Q: The target is a DUF6924 domain-containing protein from Penicillium: MDDEVLYPLVCLQFIPHYILTHIIVTAYRRSFFSPHYLYVLEDDDNIEGDATSALNTHYEYDTSTFHGKTIDDIICLFRERVTGKKVAMNVFYIADDQTIRDHSLLLVQVQPKEKVKSFLSVRLACEFVNLMARSISYHEGSIQDIQNEVDDDGVYRGGRKDPYTYCGIRTLYLDKQDALE

The starting minibinder has 66 residues: HMTFKDLMKIKNALSDMVDKYEKKLEEMVKRGEITKEEALEKLIEFAKKMNKITEKAIEIYKKQNQ

Predicted starting complex, target first:
């Protein structure tokens, strides 16, 4: 638990906090009982914090440093940092313009410099994002496997046709999980 | 032989079972049959069982893809 790797969520534009909150709440509820692995990356972050809380609905994330950057810019930024700490730099999420419209995140896997492409990517509905980066990082699936299962709009929804719905009991669980840690 | 698609079907089905059970518990709370705290305890117990099945499925998948 204490040595669990976290996966950054990088905002390439301003993302309203209610959208980020919805993404995080949905991701954690669908991964019921798994540790929380998401880390919203902020300006001047020393990357020593805990996973982003689903319950901090009043906190505004300071992400302006990343606005307007490309995915390749983010990869270069991450290569300049010391790796191997608590937060992964080679598998991460991007929130962008499409995130505003459908709350989806782009999962990015950095490729070795020898490869023609600098990264592989696939877009995920937010209910999958707590666990999928970890699965890819530990070779429990591949970006290509996910790409083969995306909907017509390029978003992986795992075959679900209806929006995910949830009820209030699980919200109480999130409160208790934070209190116990 | 379990594929990635098969693994995700199992994981999604188990997650859906937890969601359905949660909805059932919520109705019991609305009817006054149990408290929210009792419902949460029952949900946690059920989710732990589903997570154990998920862990076994992941283990099988990983062994097949070593």
């Amino acid at each position: 638990m204490d040595d669990e790797v976290l996966y950054p969520l990088v905002c390439l534009q301003f993302i309203p906090h209610y959208i980020l909150t919805h993404i995080i709440v949905t991701a954690y509820r669908r991964s019921f009982f798994s540790p929380h692995y998401l880390y919203v990356l902020e300006d001047d972050d020393n990357i020593e914090g805990d996973a982003t809380s689903a319950l901090n609905t009043h906190y505004e994330y300071d992400t302006s440093t990343f606005h307007g950057k490309t995915i390749d810019d983010i990869i270069c930024l991450f290569r300049e940092r010391v790796t191997g700490k608590k937060v992964a730099m080679n598998v991460f999420y991007i929130a962008d313009d499409q995130t505003i419209r459908d709350h989806s995140l782009l999962l990015v896997q950095v490729q070795p410099k020898e490869k023609v492409k600098s990264f592989l990517s696939v877009r995920l509905a937010c209910e999958f994002v707590n666990l999928m980066a970890r699965s890819i990082s530990y070779h429990e699936g591949s970006i290509q496997d996910i790409q083969n299962e995306v909907d017509d709009d390029g978003v992986y929804r795992g075959g679900r046709k209806d929006p995910y719905t949830y009820c209030g009991i699980r919200t109480l669980y999130l409160d208790k999980q934070d209190a116990l840690e | 032989h379990m594929t990635f698609k098969d693994l995700m079907k199992i994981k999604n089905a188990l997650s859906d079972m937890v969601d359905k059970y949660e909805k059932k518990l919520e109705e019991m709370v609305k009817r006054g049959e149990i408290t929210k705290e009792e419902a949460l305890e029952k949900l946690i117990e059920f989710a732990k069982k589903m997570n154990k099945i998920t862990e076994k499925a992941i283990e099988i998948y990983k062994k097949q893809n070593q």

Where do they meet?

A: Binder helix 1 lays F4 against target I146, M8 against target F128, and its acidic D16, D19 and E22 against a cluster of target arginines. Helix 2 covers target F32, F33 and E140. All structures and binding effects here are computed, and would need experiments to confirm them. Each round makes swaps in the parent, the best binder so far.

Q: Would N12M count as affinity-maturing?

A: Yes, predicted affinity rises. On helix 1, asparagine only grazes the target, whereas methionine settles against target F128, G158 and R160. Its longer, nonpolar side chain probably fills the space better. Binder Y61 and K62 also gain hydrogen bonds, and N12M is carried forward.

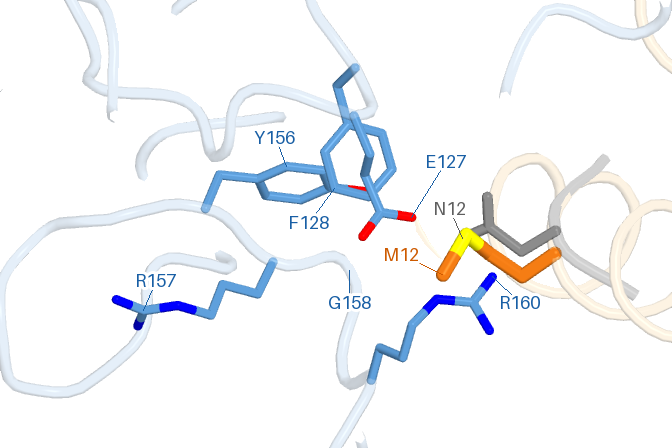
N12M, with the old side chain gray, the new one orange, and target residues including F128, G158 and R160 blue. Each close-up shows one of several predicted models, with close polar atoms joined by dashes; the text follows the consensus of the predictions, so the two can differ.

Q: Do E22Q and E26Q leave binding intact?

A: No, they severely impair predicted binding. In the parent, E22 forms a salt bridge with target R170, and E26 hydrogen-bonds to the target G168 backbone. The variant has no reliable placement. Losing negative charge near arginines may explain this, though neither swap is tested alone.

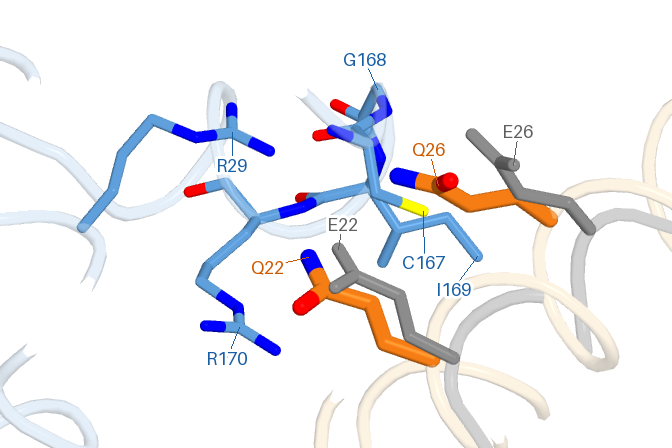
E22Q and E26Q overlaid on the parent's pose, near target R29, G168 and R170.

Q: Is K23E likely to hurt the interaction?

A: No, the modelled interaction stays about the same. Neither side chain keeps a steady hold on the target from this helix 1 position, which may be why reversing the charge matters little. The parent stays.

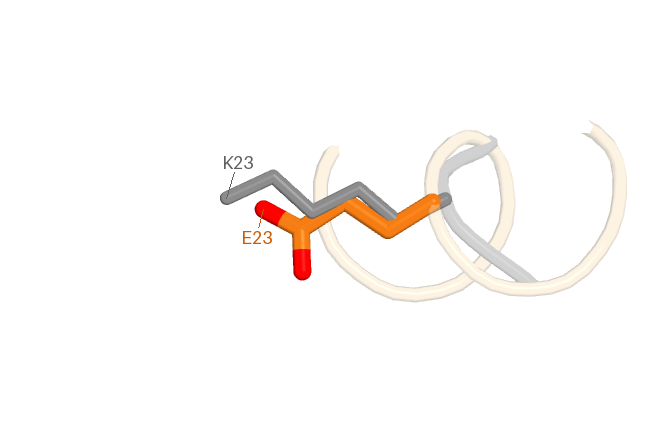
K23E, with no target residue close enough to draw.

Q: Would E22L with N51Q mature affinity?

A: No, computed affinity erodes sharply, and no dependable pose emerges. Leucine cannot keep the salt bridge to target R170, while glutamine may be too long for the hydrogen bond from N51, on helix 2, to the target F32 backbone. Either could be responsible.

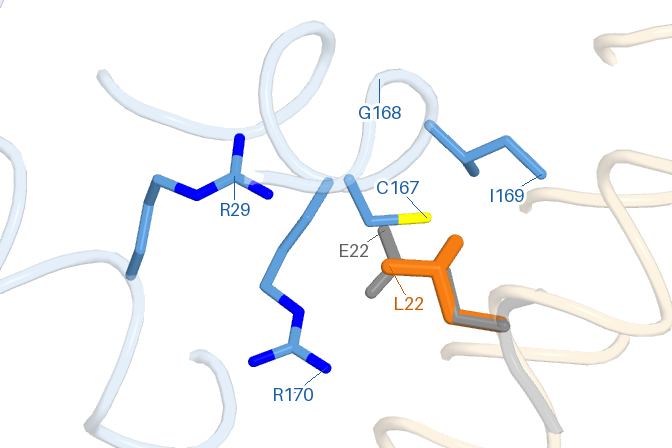
E22L on the parent's pose, beside target I169 and R170.

Q: Does binding survive M8D with K48E?

A: No, it is predicted to suffer badly, leaving the new contacts uncertain. M8 rests on target F128, while K48 has no stable partner. Pressing a charge against an aromatic ring is the likelier problem, but the pair cannot prove it.

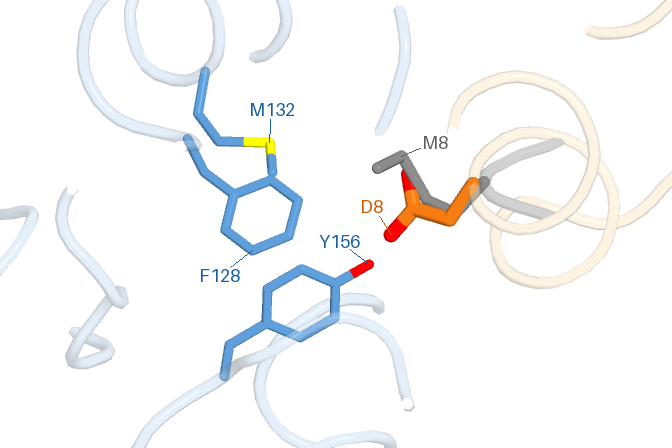
M8D on the parent's pose, with target F128, M132 and Y156.

Q: Are S15A and D19E likely to hurt?

A: No, they are expected to help. Alanine gives up serine's hydrogen bond to target R30 but still touches target F32. The longer acid at 19 keeps its salt bridge to target R30, trades target R170 for R29, and hydrogen-bonds to target Y164. Elsewhere, binder D16 gains a salt bridge, while E22 and N51 lose hydrogen bonds. Both swaps enter the parent.

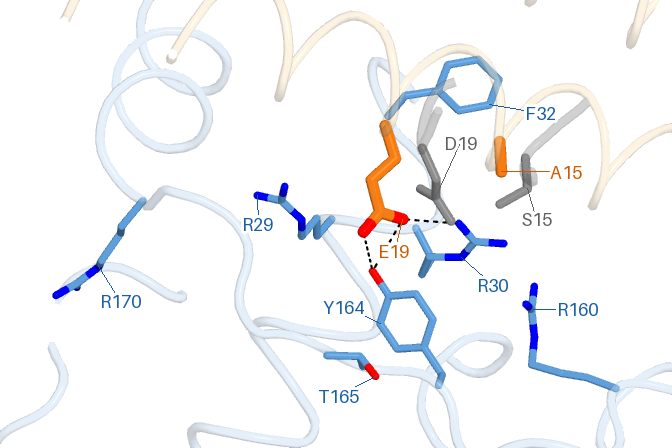
S15A and D19E among target R29, R30, F32 and Y164.

Q: Is F4V an affinity-maturing swap?

A: No, predicted affinity falls steeply. F4, near the start of helix 1, nestles among target M132, G141, D145, I146 and Y156. Valine is presumably too small to span that patch, and the variant cannot be placed with confidence.

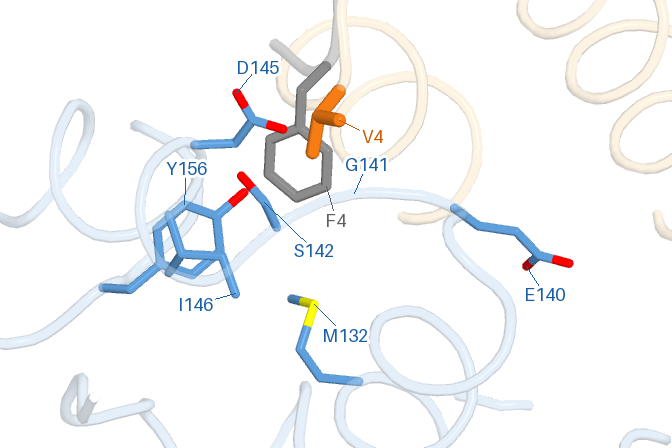
F4V on the parent's pose, facing target M132, I146 and Y156.

Q: Do E26R and T54D preserve binding?

A: No, modelled binding is far weaker, with no trustworthy pose. In the parent, E26 leans on target L172, and T54 on helix 2 brushes target F32. Arginine may be repelled by nearby target arginines, or aspartate may sit poorly beside the ring.

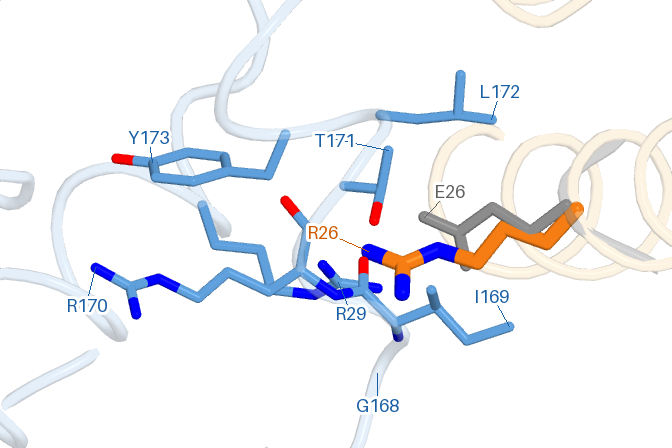
E26R on the parent's pose, near target R29, R170 and L172.

Q: Would M12Y harm the interaction?

A: Yes, the prediction is much worse and gives no clear pose. Methionine's flexible chain fits between target F128, G158 and R160, where a rigid ring may not. Set beside the original asparagine, this suggests that both shape and nonpolar character matter.

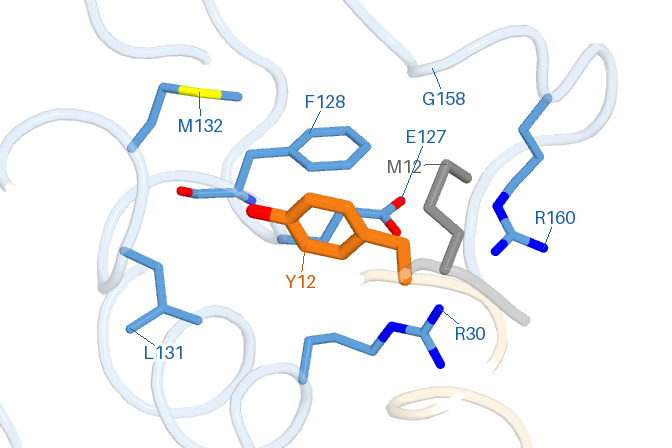
M12Y on the parent's pose, with target F128, G158 and R160.

Q: Would K5P with K23R mature affinity?

A: No, expected affinity drops heavily, and the placement is unresolved. K5 lies against target E149, and proline could remove that contact and distort helix 1. Position 23 makes no lasting contact and tolerates glutamate, so suspicion falls on proline, without proof.

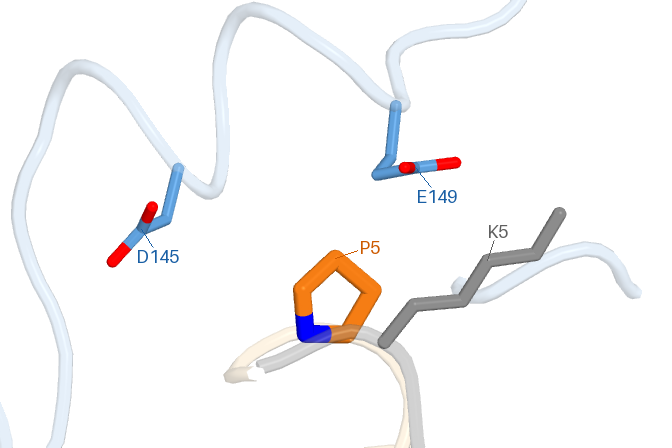
K5P on the parent's pose, beside target D145 and E149.

Q: Does E19D leave binding intact?

A: No, it impairs predicted binding. Aspartate bridges to target R30 and R170, but loses target R29 and Y164. Because A15 stays, this reversal isolates position 19 and suggests that glutamate's extra reach is useful. The parent keeps E19.

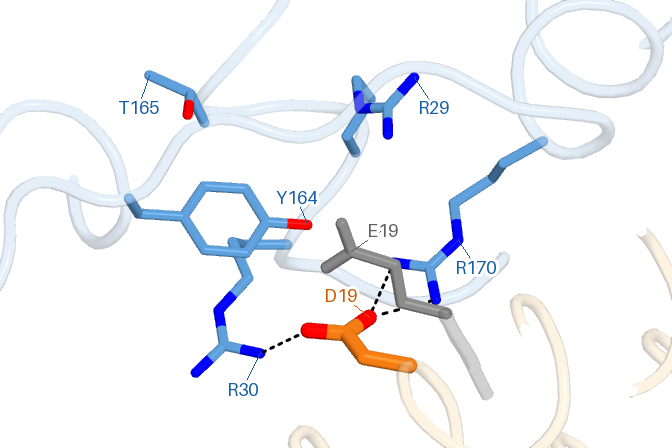
E19D with target R29, R30, Y164 and R170.

Q: Are M12D and E26K likely to hurt?

A: Yes, computed binding deteriorates greatly, with no settled pose. Aspartate replaces methionine's nonpolar contact with target F128 by a charge, and lysine reverses the charge beside target L172. Both are plausible causes.

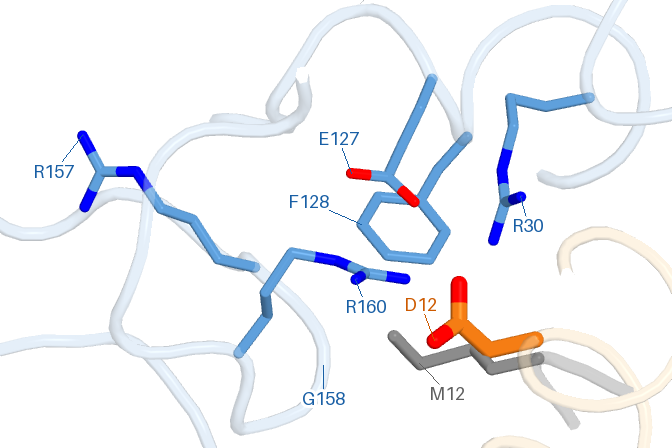
M12D on the parent's pose, near target F128, G158 and R160.

Q: Would D16E count as affinity-maturing?

A: No, it greatly erodes predicted affinity. D16 forms salt bridges with target R30 and R160. Glutamate keeps the charge yet yields no reliable pose, so the contacts offer no explanation. Perhaps the spacing suits only the shorter acid.

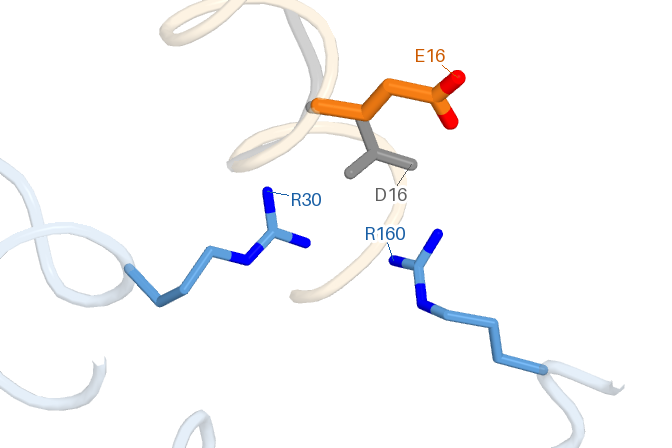
D16E on the parent's pose, with target R30 and R160.

Q: Does binding hold up with M8Y and E26Y?

A: No, it is modelled as far poorer, and the new contacts are unknown. M8 fits against target F128, M132 and Y156, and E26 against target L172. A bulky tyrosine could crowd either site.

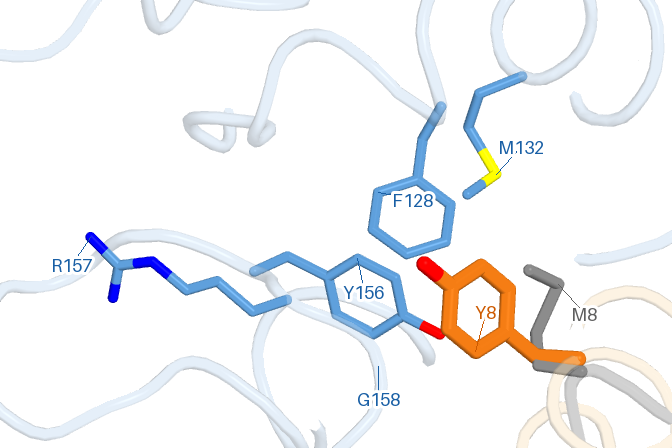
M8Y on the parent's pose, among target F128, M132 and Y156.

Q: Would L43Y with Y61L damage the interaction?

A: Yes, the predicted damage is large, and the pose becomes uncertain. On helix 2, L43 only skims target F33, while Y61 touches target E140 and hydrogen-bonds to target D145. Leucine cannot make that bond, and added bulk at 43 may also interfere.

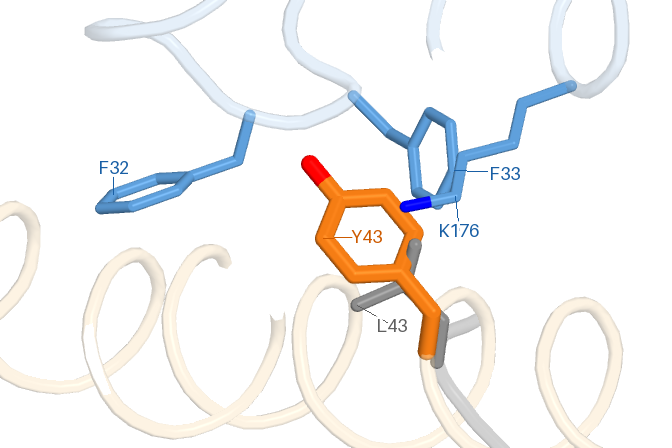
L43Y with target F32, F33 and K176.

Q: Would L40R with T54R mature affinity?

A: Yes, computed affinity improves. Position 40 exchanges a contact with target K176 for a hydrogen bond to the target Y173 backbone. Where threonine hardly reaches target F32, R54 lies against it and hydrogen-bonds to target S34 and the S31 and F32 backbones. Binder L43 also gains contacts with target L172 and L174. Arginine's length and hydrogen-bond donors probably suit these loops, though the swaps' shares cannot be separated. Both are kept.

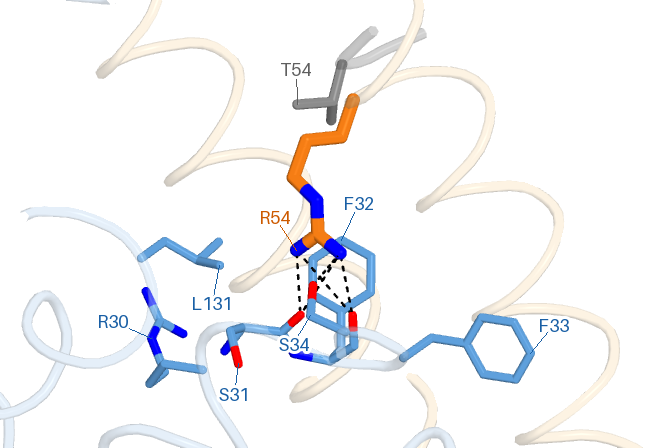
T54R with target S31, F32 and S34.

Q: Which design is best overall?

A: The one carrying N12M, S15A, D19E, L40R and T54R, predicted to bind far better than the start: HMTFKDLMKIKMALADMVEKYEKKLEEMVKRGEITKEEAREKLIEFAKKMNKIREKAIEIYKKQNQ

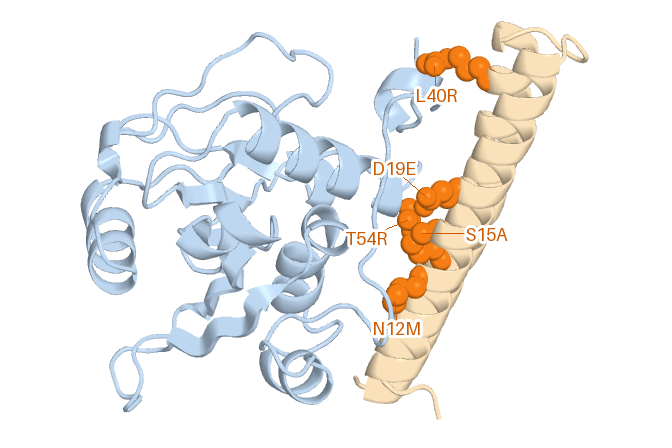
The final complex, with the target pale blue, the binder pale orange, and side chains that differ from the start as orange spheres.

Q: What does this target want from a binder?

A: The predictions favor nonpolar side chains fitted to the patch around target F128 and M132: phenylalanine at binder position 4, and flexible methionine at 12 and probably 8. Near target R30 they favor acids of particular lengths, aspartate at 16 and glutamate at 19. Paired swaps give more tentative support to glutamates at 22 and 26, tyrosine at 61, and arginines at 40 and 54 that reach the target's loop backbones.

They disfavor shrinking position 4, putting tyrosine at 12, or treating aspartate and glutamate as interchangeable. Less certainly, they also argue against charge in the nonpolar patch and proline early in helix 1.